Target, from Pasteurellaceae PII uridylyl-transferase: MRFLNLDKTDQTEMELFALDRAGLLADVSAVFCELELNLCNAKITTIGEKAEDFFILTNKEDRALNEMERKALLERLLHILN

Starting antibody Fv: VH: EVQLQQSGAELVRPGSSVKISCKGSGYDLDTFLINWVKQRPGQGLEWIGQIILLSGKANYNGKFKGKATLTADKSSSTAYMQLSSLTSEDSAVYFCASRDLVSTDDDEFWGQGTSVTVSS VL: DIVLTQSPASLTVSLGQRATISCRASESVLLSSSSSIHWYQQKPGQPPKLLIYRASTLQSGIPARFSGSGSRTDFTLTINPVEADDVATYYCQQDLYLRATFGGGTKLEIK

Here is the predicted structure of the unmutated complex.
Amino acid sequence: MRFLNLDKTDQTEMELFALDRAGLLADVSAVFCELELNLCNAKITTIGEKAEDFFILTNKEDRALNEMERKALLERLLHILN
Amino acid sequence: EVQLQQSGAELVRPGSSVKISCKGSGYDLDTFLINWVKQRPGQGLEWIGQIILLSGKANYNGKFKGKATLTADKSSSTAYMQLSSLTSEDSAVYFCASRDLVSTDDDEFWGQGTSVTVSS
Amino acid sequence: DIVLTQSPASLTVSLGQRATISCRASESVLLSSSSSIHWYQQKPGQPPKLLIYRASTLQSGIPARFSGSGSRTDFTLTINPVEADDVATYYCQQDLYLRATFGGGTKLEIK
């Protein structure tokens, strides 16, 4: 998993690389809702049996995620991805 | 600045086990990804596996499954690698290297290396 | 696993000349708009040192005479001009899906 801040738009890009499974995107979306994150855009791709997904996110104030918000997101995603 | 300090050189007998450590210092390190790398004398770099300090989740190169065991103690910011059933093929320098998973920078930090010598 | 093939295995150049080192991946390492290929320099008795990340981005503190290029499967590290301090072994590395592999290395020597 990798984060990049998009300074021009004050957004955060998150790359998620995981084994593809049923319900993966639903679980990820539930984490976004739980953490009050806005999903601004997404690119969903599969390379073989692996998901390589990109998410453009903002926090509840519609700004790029700060370090604490990225840490909370990481912790929740690690829990759901096993 | 993040610094990684590895444990000292080990001289061990064939068939035994060794546990080497990689201790981080600096800012909050629990979100760090720690990679372990093997280098035999005069040879290239070989990735062993990685561990996330926050979760203790490890991922291994298939060649090292059963040989290497990665563990972590996030309260002390320390990652460990245990090598079992040692043979002369395990004689090498072992490096740890880290990246902060929540950072938006690609900064990378390397330990100084730990020499393991397996002799009969 | 993604196999990285470096060439040449060793390279001898004169001071002030250009050195070119190749890395070929067995499958694409493209992530979004950049490739997950990194270049390292290693001198004897030292850990590897990151030179170039994501195929072409120069690491902070690395001289501009180092550059990287390439796409998807074919990548190049260029050193121009070569200086005496550049005697080392160079490795390419990929870390797609948090799984790293290294190239076999290229030893650079000065004539």

The site spanned a target helix bearing E67, R70, K71, L74, E75 and L78, and strands bearing R2, F3, L4, E52 and F54. The heavy chain covered the helix, with heavy D28 and D30 forming salt bridges to K71. Light CDR-L1 lay against E52 and F54, while heavy D106 and light D95 both paired with R2.

Numbering is sequential along each chain, and residues not labelled heavy or light belong to the target. All structures and interface effects were computed, not measured. Each variant was built on and compared with the reference, the best design up to that point.

## Variant 1

Heavy T31F+T104Q was combined with light Y97N+L98A. Heavy T31 had rested on K71 and L74, and heavy T104 on F3, L4, N5 and R70. Light Y97 had grazed F17 and K50, and light L98 had no consistent partner.

Predicted binding was far weaker, and no reliable complex was obtained. Larger side chains may have crowded the sites of the two threonines, although no mutation was isolated.

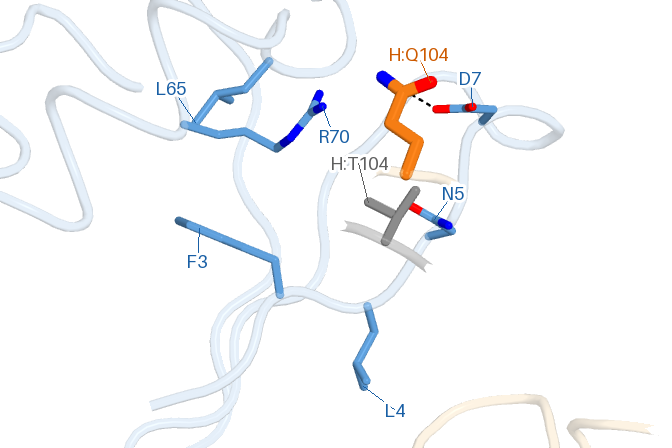
Heavy T104Q near F3, L4, N5 and R70, with the old side chain gray, the new one orange and target residues blue. In every panel, a dashed line is a polar contact in that particular model; the description keeps to bonds found in a majority of the models.

## Variant 2

Heavy L54S+D100Y replaced a leucine lying against E75 and L78 and an aspartate close to the like-charged E67.

The pair was predicted to be strongly deleterious, leaving the binding mode undefined. Any relief of repulsion near E67 may have been outweighed by lost nonpolar contact with the helix, or by the bulk of tyrosine.

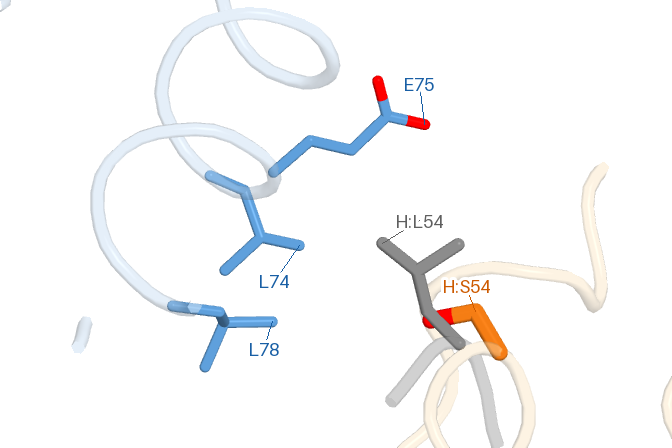
Heavy L54S near L74, E75 and L78, with the variant laid onto the earlier pose.

## Variant 3

Heavy L54I+R99K was joined by light S32H+Y97W. Heavy L54 had contacted E75 and L78, and heavy R99 had pressed against the like-charged R2. Light S32 had touched F54, and light Y97 had skimmed F17 and K50.

The set was predicted to be neutral and was not retained. Light W97 reached I47, K50 and E52, light H32 kept F54, and heavy K99 stayed near R2. Heavy I54 lost L78, and the heavy D106 salt bridge disappeared, so gains and losses may have cancelled.

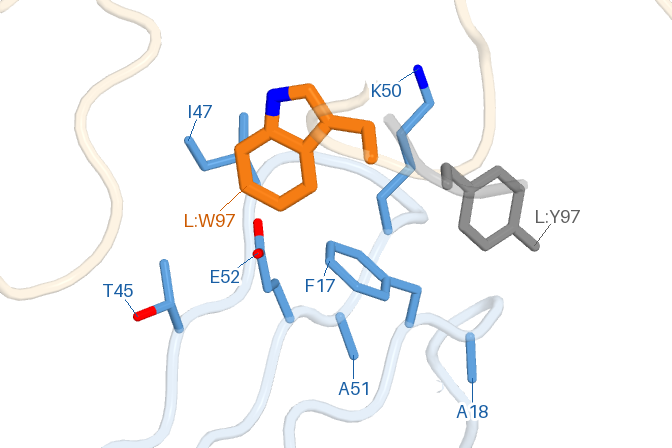
Light Y97W near F17, I47, K50 and E52.

## Variant 4

Heavy S55G+L101G removed a serine that brushed L78 and a leucine seated on L74.

This variant was expected to be a much weaker binder and could not be placed reliably. Glycine at heavy 101 probably gave up hydrophobic contact with L74, and both glycines could have loosened their loops.

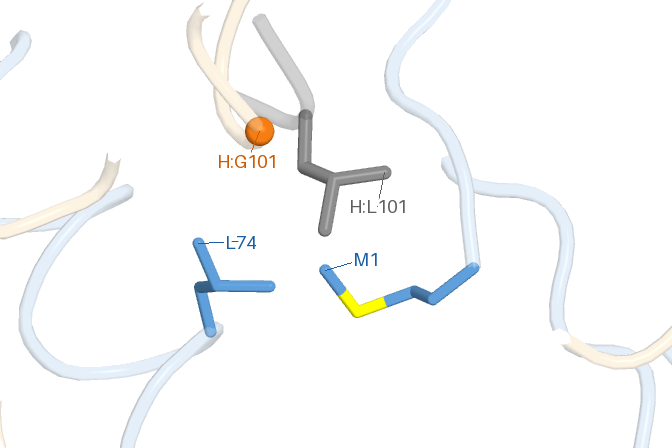
Heavy L101G near M1 and L74.

## Variant 5

Heavy I34V+V102I accompanied light S36R+Y97A. Heavy V102 had sat against R70, K71 and L74, with a backbone hydrogen bond to R70. Light Y97 had marginal contact with F17 and K50, while heavy I34 and light S36 had no regular partners.

Predicted binding was stronger, and this variant became the reference. Heavy I102 kept the valine's contacts and extended to F3 and E67, suggesting that the extra carbon filled available space. Light R36 formed a salt bridge with E15 despite lying near R2, light A97 made a backbone hydrogen bond to K50, and heavy V34 stayed out of contact. The credit could not be divided.

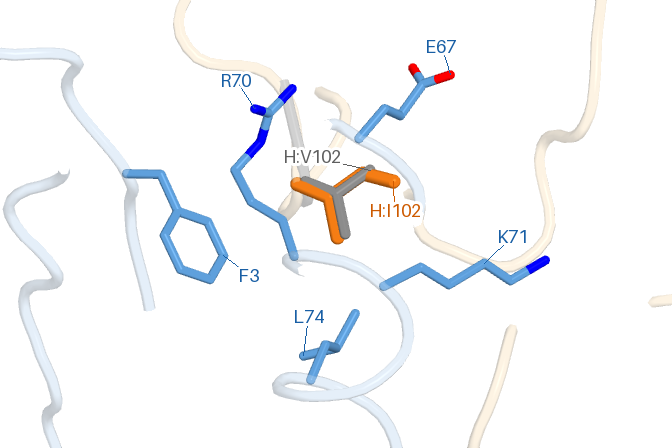
Heavy V102I among F3, E67, R70, K71 and L74.

## Variant 6

Heavy S55W+D106E enlarged a serine touching L78 and an aspartate paired with R2.

The combination was predicted to be deleterious. Heavy E106 preserved the salt bridge, and heavy W55 contacted L78 and N82. However, heavy I52 lost L78 and heavy L54 lost L74, so the indole may have displaced its neighbours from the helix.

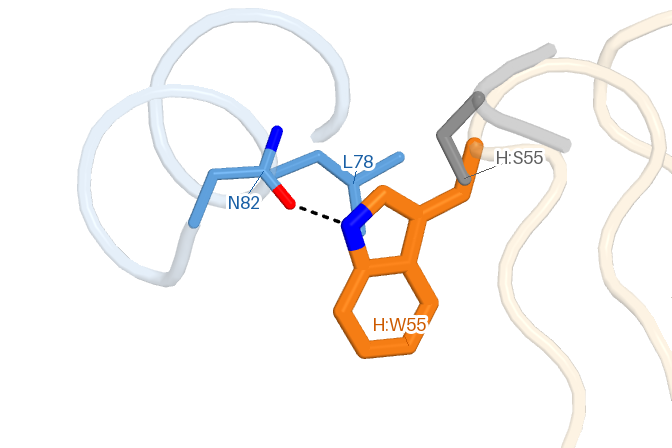
Heavy S55W beside L78 and N82.

## Variant 7

Heavy I52L+L54M was paired with light R36E+R54Y. Heavy I52 had contacted L78, and heavy L54 had covered L74, E75 and L78. Both light arginines had formed salt bridges to E15 while lying near R2.

A weaker binder was expected. The helix contacts survived, with heavy M54 adding K71, and light Y54 lay against R2 and hydrogen-bonded to it. Both bridges to E15 were gone, and light E36 now faced that glutamate with a like charge, a plausible cause of the decline.

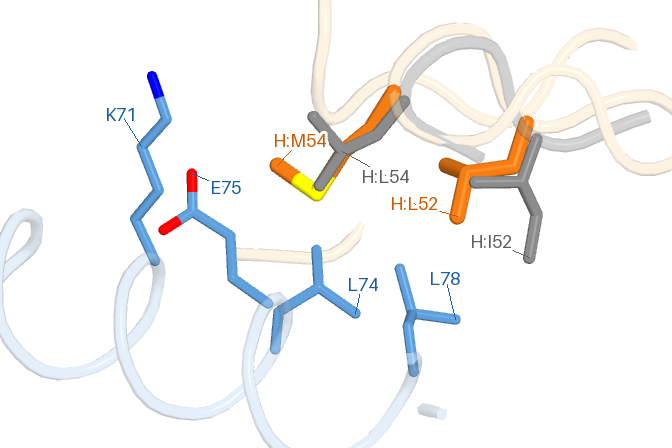
Heavy L54M+I52L against K71, L74, E75 and L78.

## Variant 8

Heavy L101A was introduced with light L31F+S32N+L96F. Heavy L101 had rested on L74, light L31 on F17, E52 and F54, and light S32 on F54. Light L96 had only grazed E52.

Predicted binding weakened, and the pose shifted. Light F31 retained only F54, and the other new side chains made glancing contacts. Light D95 engaged R2 more closely, but heavy D106 lost its bridge to it. Poorer packing on both helix and strands probably contributed.

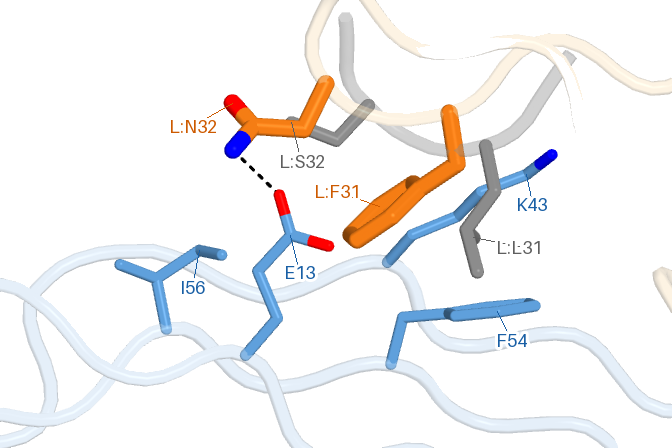
Light L31F+S32N near E13, K43, F54 and I56, with the old binder laid onto the new pose.

## Variant 9

Heavy I102E was combined with light R54W. The isoleucine had been nestled among F3, E67, R70, K71 and L74, and the arginine had bridged to E15 near R2.

Predicted binding fell sharply, and no dependable pose emerged. Despite the nearby R70 and K71, a carboxylate probably suited this site poorly, since it would be partly buried beside F3, L74 and the acidic E67. Losing the light-chain arginine may also have mattered.

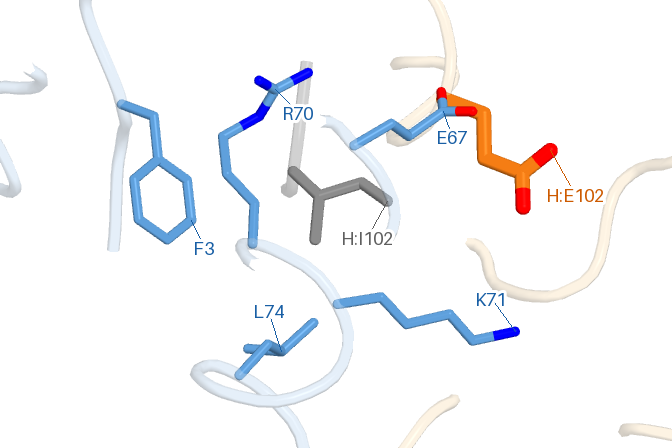
Heavy I102E near F3, E67, R70, K71 and L74, with the variant laid onto the earlier pose.

## Variant 10

Light S32T+L96F changed a serine lying on F54 and a leucine at the fringe of E52.

The pair was predicted to be beneficial and was carried forward. Light T32 contacted K43 and F54, hydrogen-bonded to T45 and made a backbone hydrogen bond to E52, while light F96 met K50. Light L31 lost F54, and light A97 its bond to K50. Threonine, which adds a methyl group while keeping a hydroxyl, seemed suited to this partly polar surface. Light L96F had also appeared in variant 8, so its own effect was unclear.

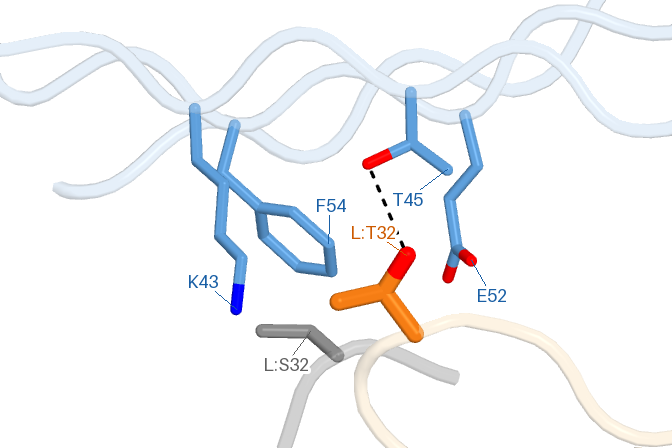
Light S32T near K43, T45, E52 and F54.

## Variant 11

Heavy S55Y+I102L+S103W was tested with light L30E. Heavy I102 had occupied the site between F3 and the helix. Heavy S55, heavy S103 and light L30 had lightly touched L78, F3 and I47, respectively.

The set was predicted to be highly deleterious, and no trustworthy complex resulted. Aromatic rings in place of small serines may have obstructed the approach to the target, particularly beside an altered heavy 102.

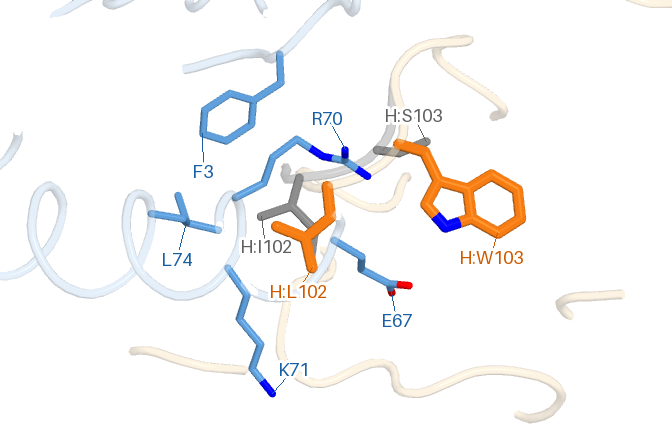
Heavy I102L+S103W near F3, R70, K71 and L74.

## Variant 12

Heavy L54F+L101E replaced two leucines that shared L74, the first also contacting E75 and L78.

A far weaker binder was expected, and its orientation was unresolved. Glutamate would bring charge against the hydrophobic L74, and a rigid phenyl ring might fit the helix less well than leucine. Either could have been responsible.

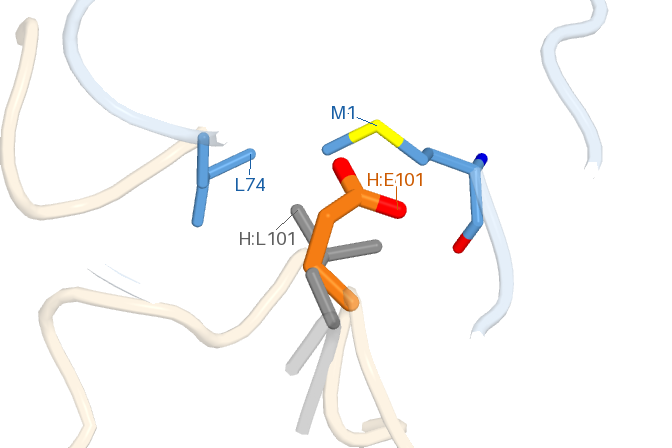
Heavy L101E near M1 and L74, with the variant laid onto the earlier pose.

## Variant 13

Heavy D30G+L54D+T104I came with light S33N. Heavy D30 had paired with K71, heavy L54 had covered L74, E75 and L78, and heavy T104 had met F3, L4, N5 and R70. Light S33 had no stable contact.

Predicted binding was much weaker, with no credible pose. Removing a salt bridge and placing an aspartate beside E75 and the helix leucines were both plausible liabilities.

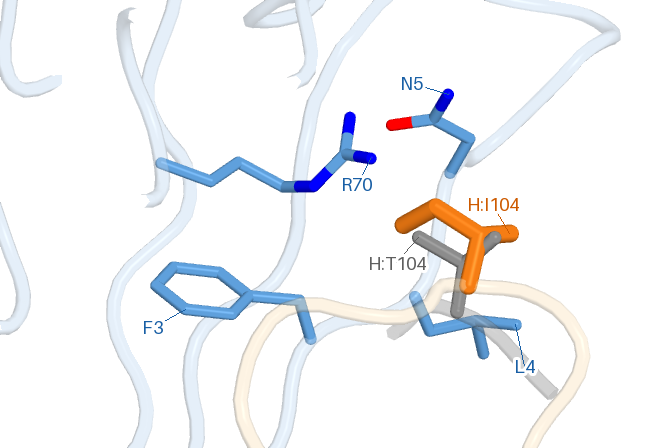
Heavy T104I near F3, L4, N5 and R70.

## Variant 14

Heavy S55N and light S34G altered one serine that skimmed L78 and another with no persistent target contact.

This variant was expected to be a stronger binder and became the reference. The new residues added no contacts themselves, but light S33 gained a backbone hydrogen bond to E52. The adjacent glycine may have let CDR-L1 settle against the strand, although the contacts gave only this indirect clue.

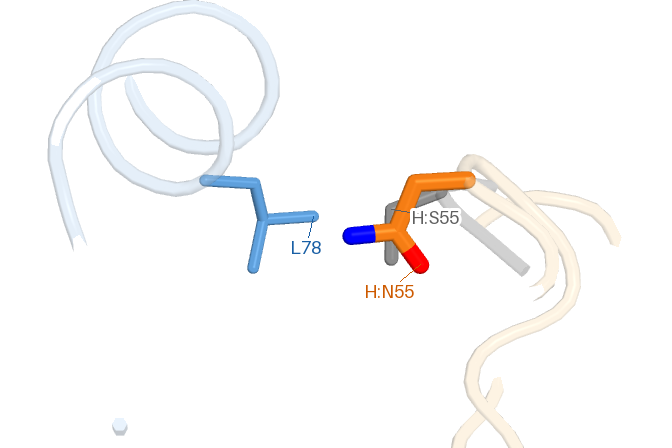
Heavy S55N beside L78.

## Variant 15

Heavy L53M+R99N was combined with light T57N+L98N. Heavy R99 had hydrogen-bonded to the M1 backbone while pressing against the like-charged R2, and light L98 had touched L19. Heavy L53 and light T57 had no lasting contacts.

The mutations were predicted to be beneficial, and all were kept. Light N98 hydrogen-bonded to the F17 backbone, the other new residues made no regular contact, and light L31 and T32 gained E15. Heavy T104 lost F3 and N5, heavy D106 lost R2, and heavy D30 lay near E75. Less positive charge beside R2 and closer engagement of the strands may have outweighed these costs.

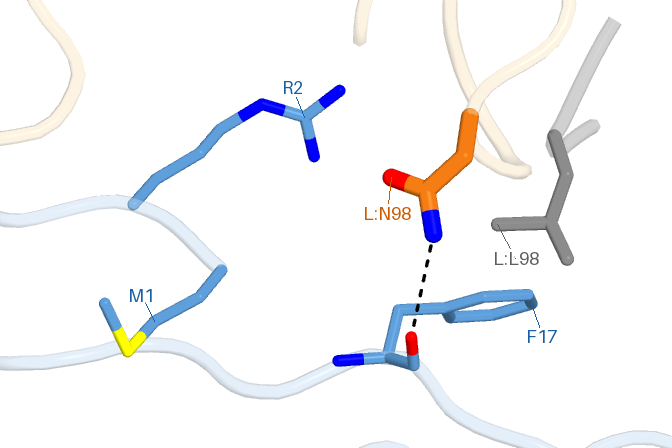
Light L98N near M1, R2 and F17, with the old binder laid onto the new pose.

## Variant 16

Light T32Q+N98V changed two polar contacts. The threonine had hydrogen-bonded to E15 and E52 and rested on F54, and the asparagine had bonded to the F17 backbone.

Predicted binding was weaker. Light Q32 touched K43 and F54 without those hydrogen bonds, light V98 had no consistent partner, and light F96 lost F17. Glutamine was probably too long to reproduce the threonine's geometry, and a valine side chain cannot hydrogen-bond.

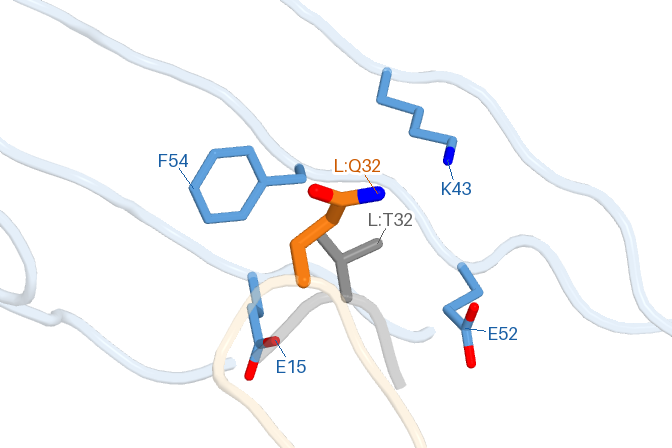
Light T32Q near E15, K43, E52 and F54.

## Variant 17

Heavy I52V+L54F accompanied light R36G+A97S. Heavy I52 had contacted L78, and heavy L54 had spanned L74, E75 and L78. Light R36 had lain against R2, and light A97 against F17.

The set was predicted to be severely deleterious. Heavy V52 scarcely reached L78, heavy F54 lost L74, and both new light residues disengaged. Light L31 and T32 lost E15, and light S33 lost L4. Simultaneous loosening at the helix and strands probably explained the size of the drop.

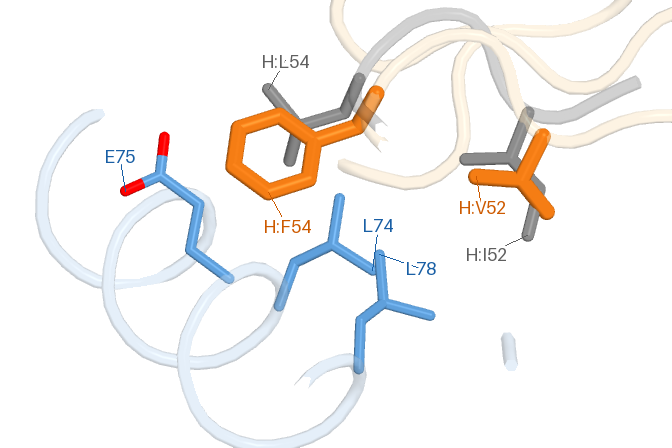
Heavy L54F+I52V near L74, E75 and L78.

## Variant 18

Heavy I102L was paired with light D95N. The isoleucine had contacted F3, E67, R70, K71 and L74, and the aspartate had held R2 through a salt bridge and a backbone hydrogen bond.

This variant was expected to be a weaker binder. Heavy L102 kept its backbone bond to R70 but lost F3 and E67, and heavy T104 exchanged R70 for F3. Light N95 only brushed R2. Both the altered branching and the missing charge may have contributed.

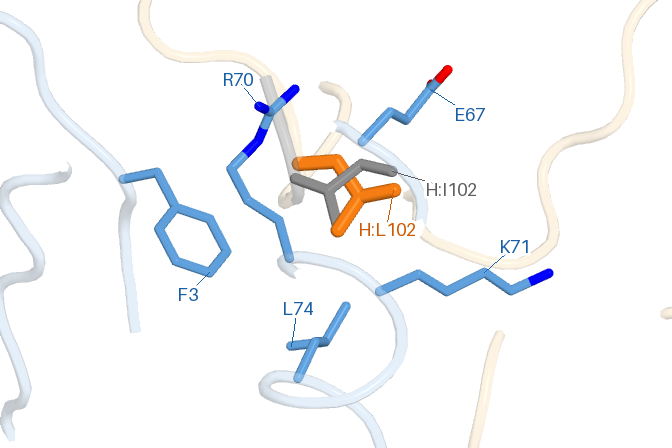
Heavy I102L among F3, E67, R70, K71 and L74.

## Final design and target preferences

Variant 15 was the best design, with a confidently modelled interface and far stronger predicted binding than the start. It carried heavy I34V+L53M+S55N+R99N+V102I and light S32T+S34G+S36R+T57N+L96F+Y97A+L98N.

Final sequence: VH: EVQLQQSGAELVRPGSSVKISCKGSGYDLDTFLVNWVKQRPGQGLEWIGQIIMLNGKANYNGKFKGKATLTADKSSSTAYMQLSSLTSEDSAVYFCASNDLISTDDDEFWGQGTSVTVSS VL: DIVLTQSPASLTVSLGQRATISCRASESVLLTSGSRIHWYQQKPGQPPKLLIYRASNLQSGIPARFSGSGSRTDFTLTINPVEADDVATYYCQQDFANRATFGGGTKLEIK

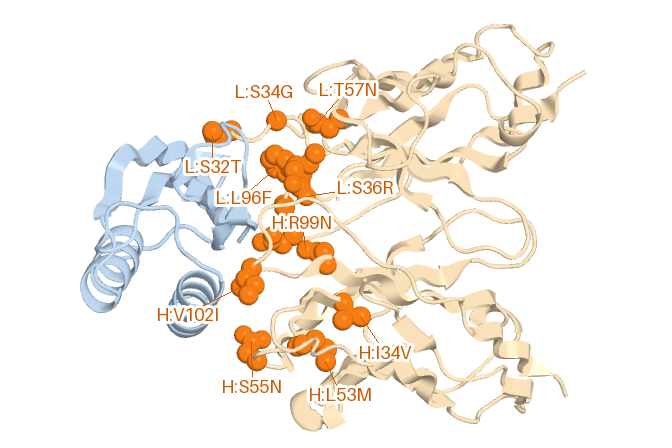
The final complex, with the target pale blue, the binder pale orange and side chains differing from the start as orange spheres.

Mutations were always made in groups, so preferences at single positions remained inferences. On the helix, the predictions favored aliphatic side chains: heavy I52 and L54 over L78, heavy L54 and L101 over L74, and heavy I102 between F3 and the helix. Heavy D30 supplied an acidic partner for K71, and threonines at heavy 31 and 104 flanked this patch.

On the strands, the predictions favored short hydrogen-bonding residues, with light T32 and S33 addressing E15 and E52, and light N98 the F17 backbone. Light L31, F96 and A97 provided nonpolar cover for F17. R2 was best served by an acid at light 95 and a neutral residue at heavy 99, although light R36 was tolerated nearby.

The predictions argued against charged or very small residues at the helix-facing leucines, glutamate or leucine at heavy 102, aromatic rings at heavy 54 or 55, glutamine at light 32, and an acid at light 36 facing E15.